User: My target is an SCP2 domain-containing protein from a Euryarchaeota archaeon: MPVINYEVSAIDARKFTKMGEAIRNVQINHNSTVSNIVETSSDKVDVEWRFTVNYSGVGLIKIEGHILFQGDAVSISKQWASEHKMPDEMAGEIHRAVMNNCIPQAVLLARDLRIPPPIPMPQINIKGSVKKDEKAGYGVEFA

My starting design is an 85-residue minibinder: SEKEIIKKLLKIFKNLLERAENNPGESDKILREIGLLYVEYFGKLPFASKAVKEKYDKAEWPPDPYEEILIQFIKIVIEVLEELQ

This is the structural model for those sequences.
């Protein structure tokens, strides 16, 4: 609901291995970052995001775009400018929107490149293992 | 509950396996469905997600046809869900 619009601005997908070569022991790292937040009105901000799947030595999928987010634009923009952060609830909303829209597209890009699906994501929400989500190649970084 | 989600997903993935094996032309549709299921449910299943990643990381993936890659992935997920149900 606070996410009003989602827009892709760039896609870069590449395979580094030769055609017909079997792929083994591939490590996949997912990364989602916010690079900028700009006030567009008193109650809306533009959030610039980047989603990356890195197949170590095998390939790369990168999707970039923008989200229009409804909220207290002045407060959000001030926090971003001074702390390079956003409210936790907002961060969760942005992450969910990016994943919901980017993962289905990334699986089709991987199919086109003949590389394995980019979806085994180590999402561990048990208190003793929460930090693994941030380190194991699936997490959200805020720049 | 986590067990209820696992039972639901197991039924869904067994159906996806049958579709993938019998309908090679549906690979794109099946891939989209898997991606959305993963985003919605596997964050709620930390042990299943970890186990799938471990099997994925050790797998060797055939280069062609892509339907074999898809089928192998679905089988990995089913194997994990059956172990956890």
């Amino acid at each position: 609901m606070p996410v009003i619009n989602y827009e892709v601005s760039a896609i870069d997908a590449r395979k580094f291995t030769k055609m017909g070569e079997a792929i083994r022991n591939v490590q996949i790292n997912h990364n989602s970052t916010v690079s900028n937040i700009v006030e567009t009105s008193s109650d809306k901000v533009d959030v610039e995001w980047r989603f990356t799947v890195n197949y170590s030595g095998v390939g790369l999928i990168k999707i970039e775009g923008h989200i229009l987010f409804q909220g207290d634009a002045v407060s959000i923009s001030k926090q971003w400018a001074s702390e390079h952060k956003m409210p936790d609830e907002m961060a969760g909303e942005i992450h969910r929107a990016v994943m919901n829209n980017c993962i289905p597209q990334a699986v089709l890009l991987a199919r086109d490149l003949r590389i394995p699906p980019p979806i085994p994501m180590p999402q561990i929400n048990i208190k003793g293992s929460v930090k693994k989500d941030e380190k194991a190649g699936y997490g959200v970084e805020f720049a | 509950s986590e067990k209820e989600i696992i039972k639901k997903l197991l039924k869904i993935f067994k159906n996806l396996l049958e579709r993938a094996e019998n309908n090679p032309g549906e690979s794109d549709k099946i891939l989209r469905e898997i991606g959305l299921l993963y985003v919605e449910y596997f964050g709620k299943l930390p042990f299943a997600s970890k186990a799938v990643k471990e099997k994925y990381d050790k797998a060797e993936w055939p280069p062609d046809p892509y339907e074999e890659i898809l089928i192998q992935f679905i089988k990995i997920v089913i194997e994990v869900l059956e172990e956890l149900q």

How does it sit?

Expert: The structures here, and the effect of every swap, are computed rather than measured. The binder's second helix lies along the target's helix around Ile103, Pro104 and Val107. Binder Tyr56 and Phe73 meet the target's proline-rich loop, which spans Pro116 to Pro122. The binder loop carrying Trp61 hydrogen-bonds, backbone to backbone, with target Ile23 and Asn25. Binder Asp28, Glu60 and Asp64 form salt bridges with target Arg111, Arg24 and Arg114, respectively.

User: Is predicted binding better after Gly43Pro in the binder, or not?

Expert: Better, yes. Neither residue holds a steady contact at this spot, the end of the second helix, though binder Phe73 gains one with target Pro120. Proline restricts the backbone, so it may help indirectly by stiffening the turn. This mutant becomes the parent sequence.

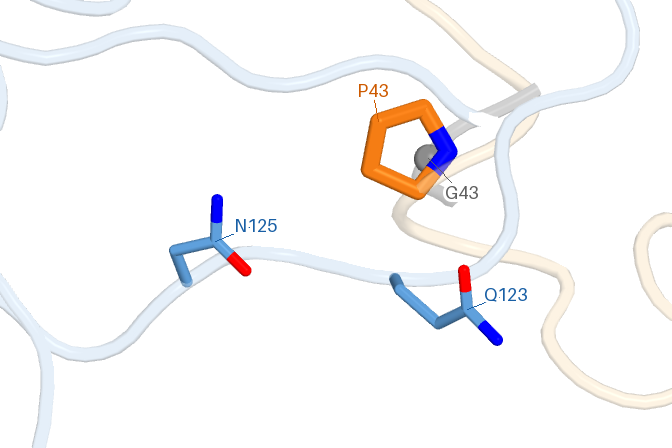
Gly43Pro near target Gln123 and Asn125, with the old side chain gray, the new one orange and target residues blue. The close-ups each come from a single predicted structure, whose polar contacts are dashed; the text counts only contacts that most of the models share.

User: Is binding gained or reduced with Arg32Lys and Asp57Arg?

Expert: Neither; it's predicted to be about unchanged. Lys32 rests against target Leu108 as the arginine does. Arg57, in the third helix, keeps the contact with target Gln27 and adds a backbone hydrogen bond to Val26. Gains elsewhere come with losses, and the parent sequence stays.

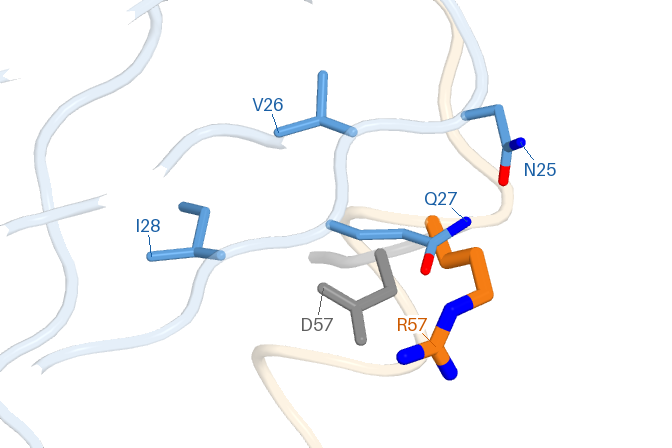
Asp57Arg beside target Asn25, Val26, Gln27 and Ile28.

User: Does Leu31Glu make this binder stickier to the target?

Expert: No, less sticky in the prediction. Leu31, in the second helix, nestles against target Val107, Arg111 and Pro117, while glutamate keeps only Val107. Binder Tyr66 also loses its hydrogen bond to target Ile115. A charge probably suits this largely greasy patch poorly, even with an arginine nearby.

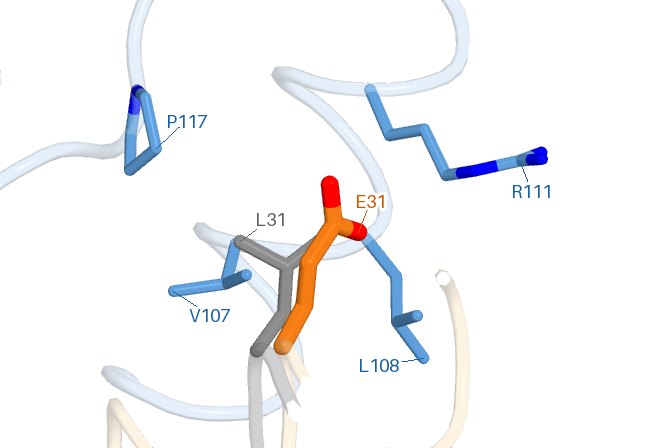
Leu31Glu with target Val107, Leu108, Arg111 and Pro117.

User: How do Glu60Lys and Trp61Lys together alter the interaction?

Expert: The modelled interaction is greatly diminished. Lys60 still touches target Arg24, but like charges replace the salt bridge. Lys61 keeps the backbone bond to target Ile23 and the contact with Pro116, yet loses tryptophan's packing against Ile23. Either loop swap could be responsible.

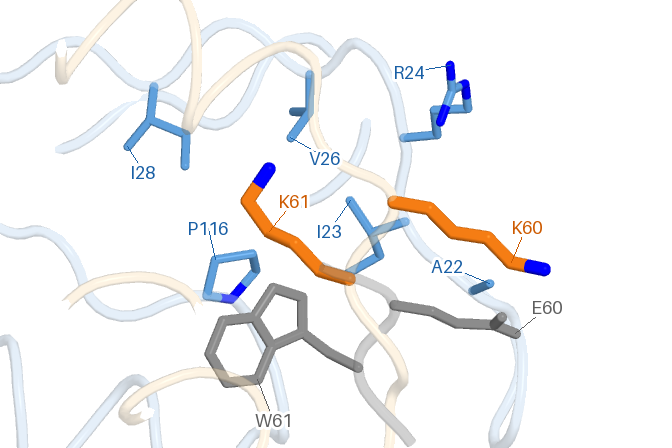
Glu60Lys and Trp61Lys with target Ile23, Arg24 and Pro116.

User: Is the Gly35Ala and Asp57Glu mutant predicted to improve on the parent sequence?

Expert: Yes, an improvement. Gly35 only grazes the target, whereas alanine's methyl group meets its Ile103, Pro104 and Val107. Glu57, one carbon longer than aspartate, keeps target Gln27, reaches Val26 and hydrogen-bonds to the Ile28 backbone. Both plausibly close gaps, though their shares can't be separated. Both are carried forward.

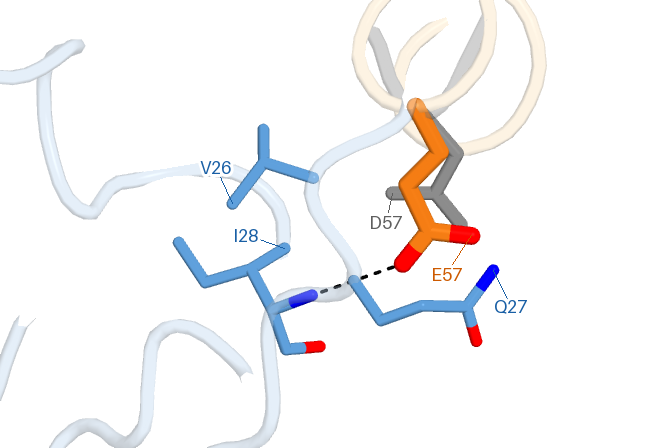
Asp57Glu beside target Val26, Gln27 and Ile28.

User: Is binding better after Tyr66Asp, or not?

Expert: Not better; it's predicted to be about unchanged. Tyr66, in the fourth helix, leans on target Arg111 and Arg114, while aspartate just brushes Arg111. Binder Val39 picks up target Asn100. The ring seems dispensable in this parent sequence, but the swap isn't adopted.

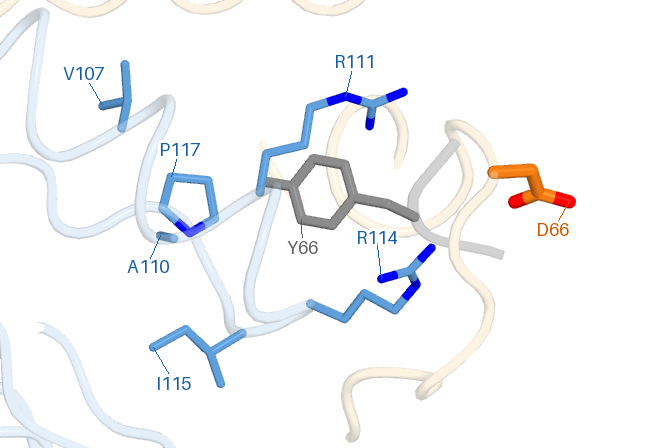
Tyr66Asp near target Arg111, Arg114 and Ile115.

User: Is binding gained or reduced with Val39Ala and Glu57Asp?

Expert: Reduced, and sharply, the prediction says. Val39 touches target Ile103, while alanine has no lasting contact. Asp57 keeps target Gln27 but gives up Val26 and the bond to Ile28. Both side chains get shorter, so lost reach is a likely cause, though neither can be singled out.

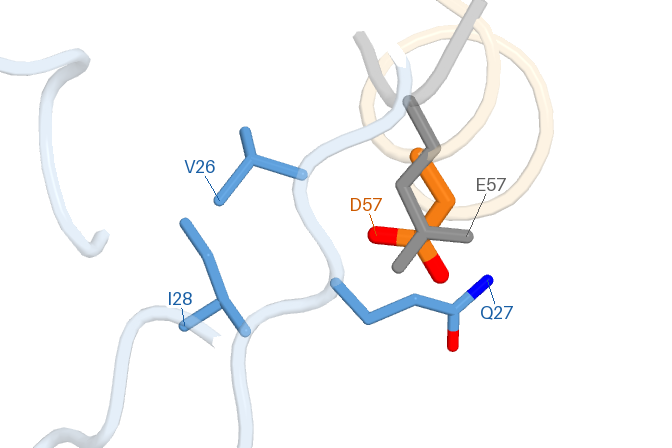
Glu57Asp beside target Val26, Gln27 and Ile28.

User: Does Tyr56Lys make the binder stickier?

Expert: No, it's expected to be about equally sticky. Tyr56, in the third helix, fits among target Val26, Ile28, Pro116, Pro117 and Pro120, and hydrogen-bonds to the proline-rich loop's backbone. Lysine loses the packing but bonds to that backbone at Pro117 and Ile119, while binder Tyr38 gains a bond to target Met121. Those bonds may compensate. The parent sequence keeps tyrosine.

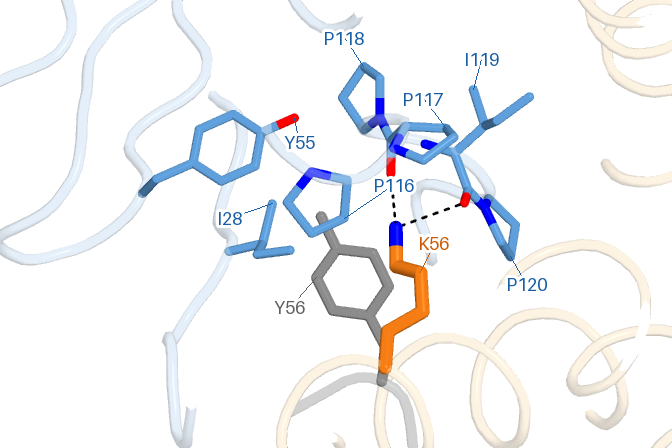
Tyr56Lys with target Ile28 and the stretch from Pro116 to Pro120.

User: How do Phe42Val and Glu57Tyr alter the interaction?

Expert: The predicted interaction is diminished. Phe42, late in the second helix, has no steady target contact, and valine only skims target Met121 and Gln123. Tyr57 reproduces glutamate's contacts. Binder Glu60 loses its salt bridge to target Arg24, but other contacts appear, so the cause is unclear.

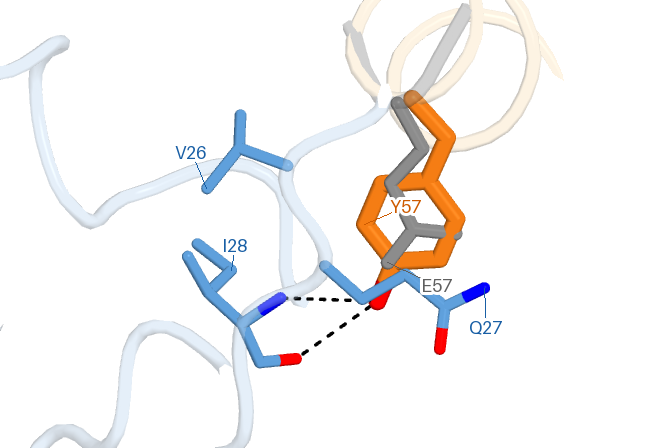
Glu57Tyr beside target Val26, Gln27 and Ile28.

User: Would Glu57Leu with Trp61Gly be a predicted improvement?

Expert: No, a large step backward. The mutant has no reliable placement on the target, so its contacts can't be read. Leucine lacks glutamate's hydrogen-bonding group, and glycine removes the ring that lies against target Ile23 and Pro116. Either loss, or a floppier loop, might unseat the binder.

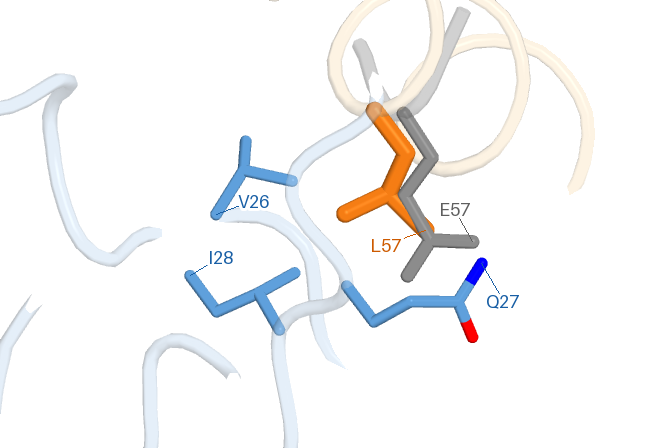
Glu57Leu, overlaid on the parent sequence's pose, with target Val26, Gln27 and Ile28.

User: Is binding better after Phe42Val alone, or not?

Expert: It's predicted to be worse. Valine touches target Gln123, but binder Leu31 loses target Pro117 and binder Ala35 loses target Val107. Phenylalanine may support the helix's position even without a steady contact, and valine is a poorer helix former. This swap could account for the earlier decline alongside Glu57Tyr.

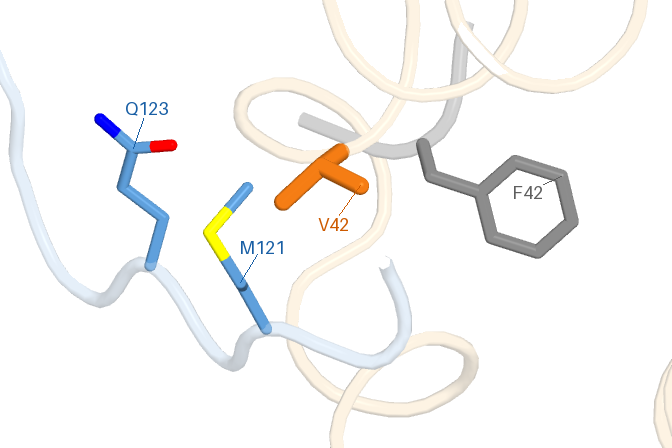
Phe42Val near target Met121 and Gln123.

User: Is binding gained or reduced with Leu36Ile?

Expert: Neither; the prediction is about level. Leu36, in the second helix, sits against target Pro104, which isoleucine scarcely reaches. Binder Val39 gains target Asn100, and Glu60 loses its salt bridge. Either hydrophobic shape seems acceptable, and leucine stays.

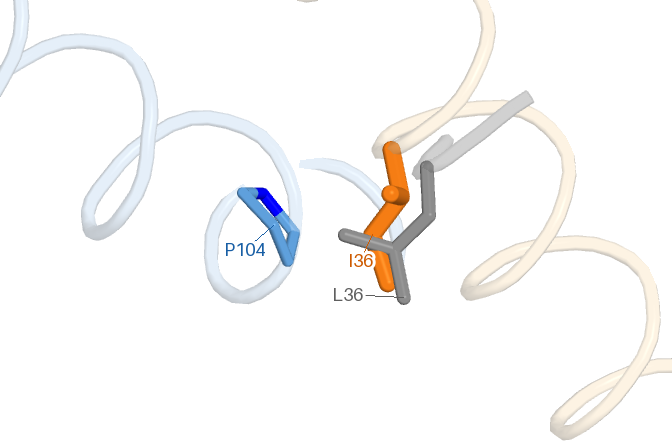
Leu36Ile beside target Pro104.

User: Does Tyr38Leu make the binder stickier?

Expert: Yes, stickier, as modelled. Tyr38 touches target Ile119 and Pro120, and leucine keeps only Pro120. However, binder Phe42 now reaches target Ile119, and binder Val39 adds target Asn100 and Pro104, while a few contacts earlier in the helix drop away. The smaller side chain may let this end of the helix settle closer. Leu38 joins the parent sequence.

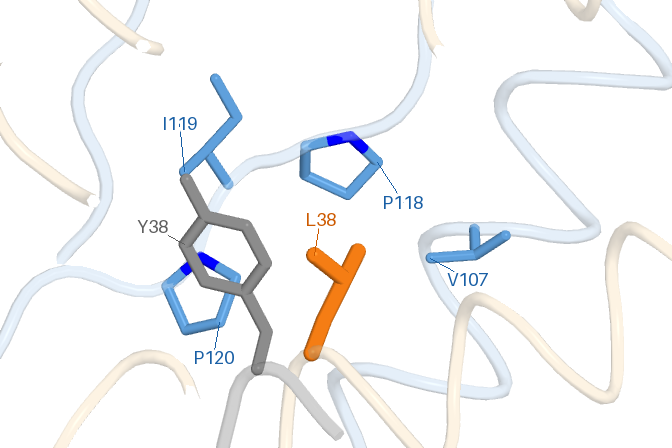
Tyr38Leu with target Val107, Pro118, Ile119 and Pro120.

User: How do Leu45Tyr and Lys50Asn alter the interaction?

Expert: The computed interaction is enhanced. Loop position 45 makes no steady target contact with either residue. In the third helix, Asn50 settles against target Met121, which lysine hardly touches. Binder Phe42 and Pro43 gain target Pro120, and binder Lys53 bonds to the target's Ile28 backbone. The pair may seat this corner more snugly, and both are carried forward.

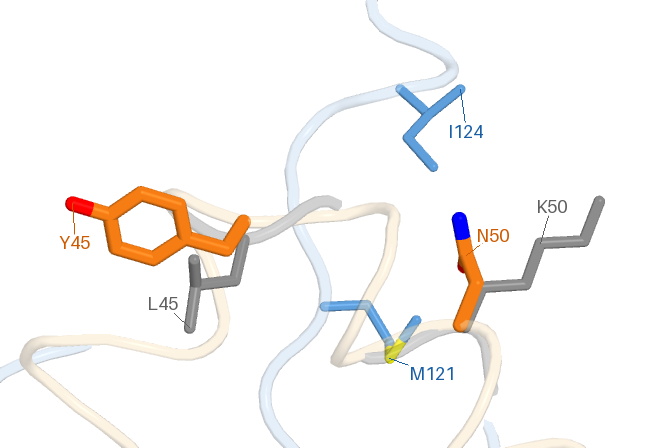
Leu45Tyr and Lys50Asn near target Met121 and Ile124.

User: On this parent sequence, is Tyr66Asp a predicted improvement?

Expert: No, a step backward. Aspartate forms a salt bridge with target Arg111 but loses Arg114. Binder Val39 and Pro43 each shed a contact, and Ala59 loses its backbone bond to target Asn25. The same swap is neutral earlier, so the ring's value apparently depends on the surrounding design.

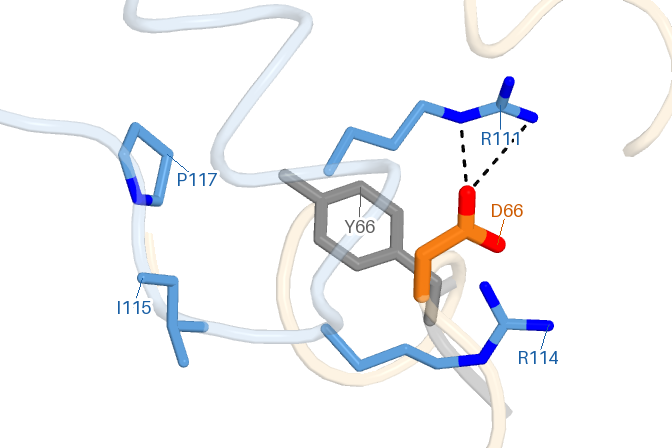
Tyr66Asp with target Arg111, Arg114, Ile115 and Pro117.

User: Is binding better after Glu57Tyr and Pro63Ala, or not?

Expert: Worse, by prediction. Tyr57 trades the bond to target Ile28 for backbone bonds to Asn25 and Val26. Ala63 keeps target Gly20 and Glu21 but loses Ala22, and binder Tyr56 loses its bond to target Pro116. Removing proline might loosen the loop, but either swap could be responsible.

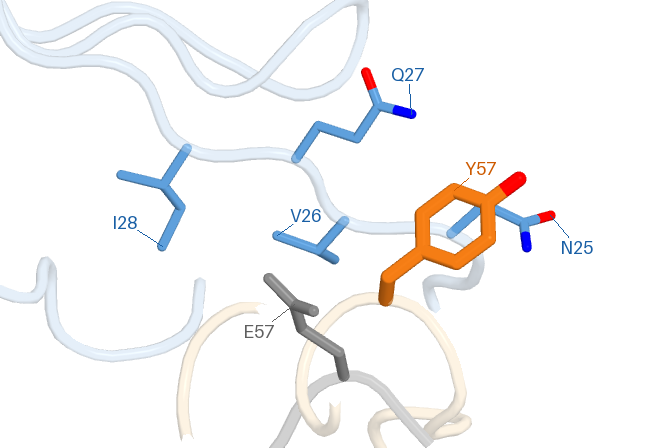
Glu57Tyr beside target Asn25, Val26, Gln27 and Ile28.

User: Is binding gained or reduced with Trp61Tyr and Tyr66Val?

Expert: Predicted binding is greatly reduced. Tyr61 retains the backbone bond to target Ile23 and touches Pro116, but no longer covers Ile23. Val66 keeps target Arg111 and loses Arg114. Every mutant replacing Trp61 falls steeply, which suggests its broad ring matters, although each carries a second swap.

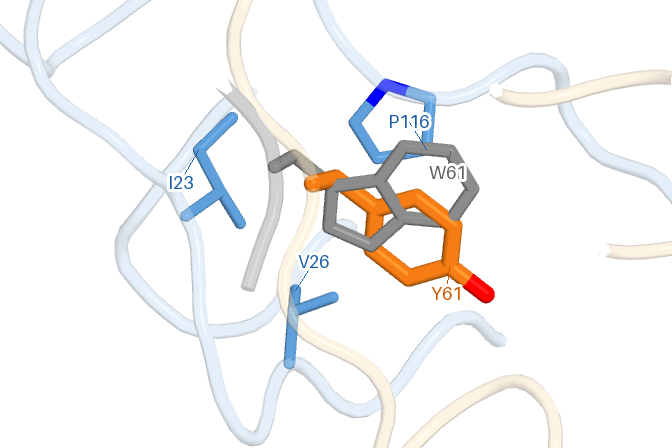
Trp61Tyr with target Ile23, Val26 and Pro116.

User: Does Pro46Leu make the binder stickier?

Expert: No, it's expected to be less sticky. Both residues touch target Pro122, so local contacts don't explain it. Farther off, binder Ala59 loses its backbone bond to target Asn25. Proline may help by fixing the start of the third helix.

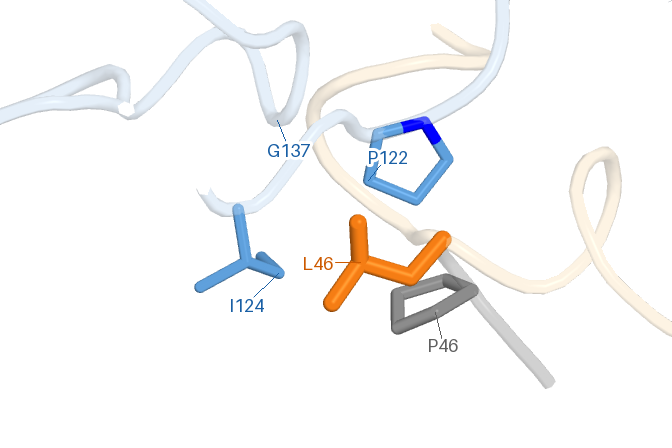
Pro46Leu near target Pro122, Ile124 and Gly137.

User: Which design is best overall?

Expert: The one carrying Gly35Ala, Tyr38Leu, Gly43Pro, Leu45Tyr, Lys50Asn and Asp57Glu. It is predicted to bind far better than the start, with a confidently modelled interface: SEKEIIKKLLKIFKNLLERAENNPGESDKILREIALLLVEYFPKYPFASNAVKEKYEKAEWPPDPYEEILIQFIKIVIEVLEELQ

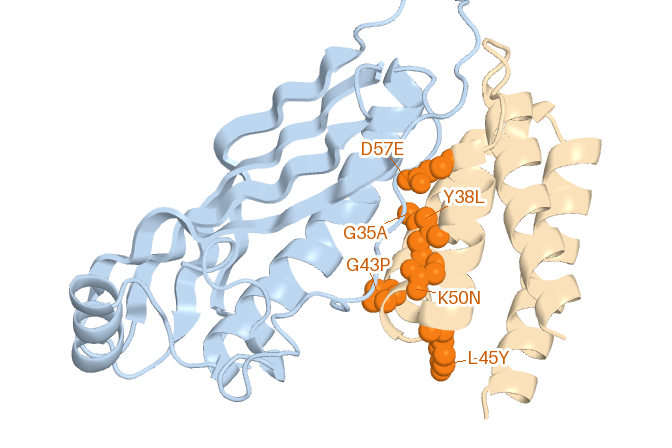
The final complex, with the target pale blue, the binder pale orange and side chains that differ from the start as orange spheres.

User: What does this target want from a binder?

Expert: The predictions favor a close, nonpolar face against the target's helix and proline-rich loop: leucine at binder positions 31 and 38, alanine at 35, valine at 39 and phenylalanine at 42. Prolines at 43 and 46 are preferred, perhaps for their rigidity, and Tyr45 with Asn50 helps as a pair.

Along the target's Ile23 to Ile28 stretch, they favor backbone pairing, a broad tryptophan at binder position 61 and a glutamate at 57 that reaches the target backbone. The evidence for those two, as for Ala35 and Val39, comes from paired swaps. Binder position 56 takes tyrosine or lysine, both of which hydrogen-bond to the proline-rich loop, and tyrosine is the safer choice at 66.

They discourage glutamate at binder position 31, valine at 42, leucine at 46, shortening 39 and 57 together, and replacing Trp61. Nor is a new salt bridge with a target arginine enough to offset lost contacts elsewhere.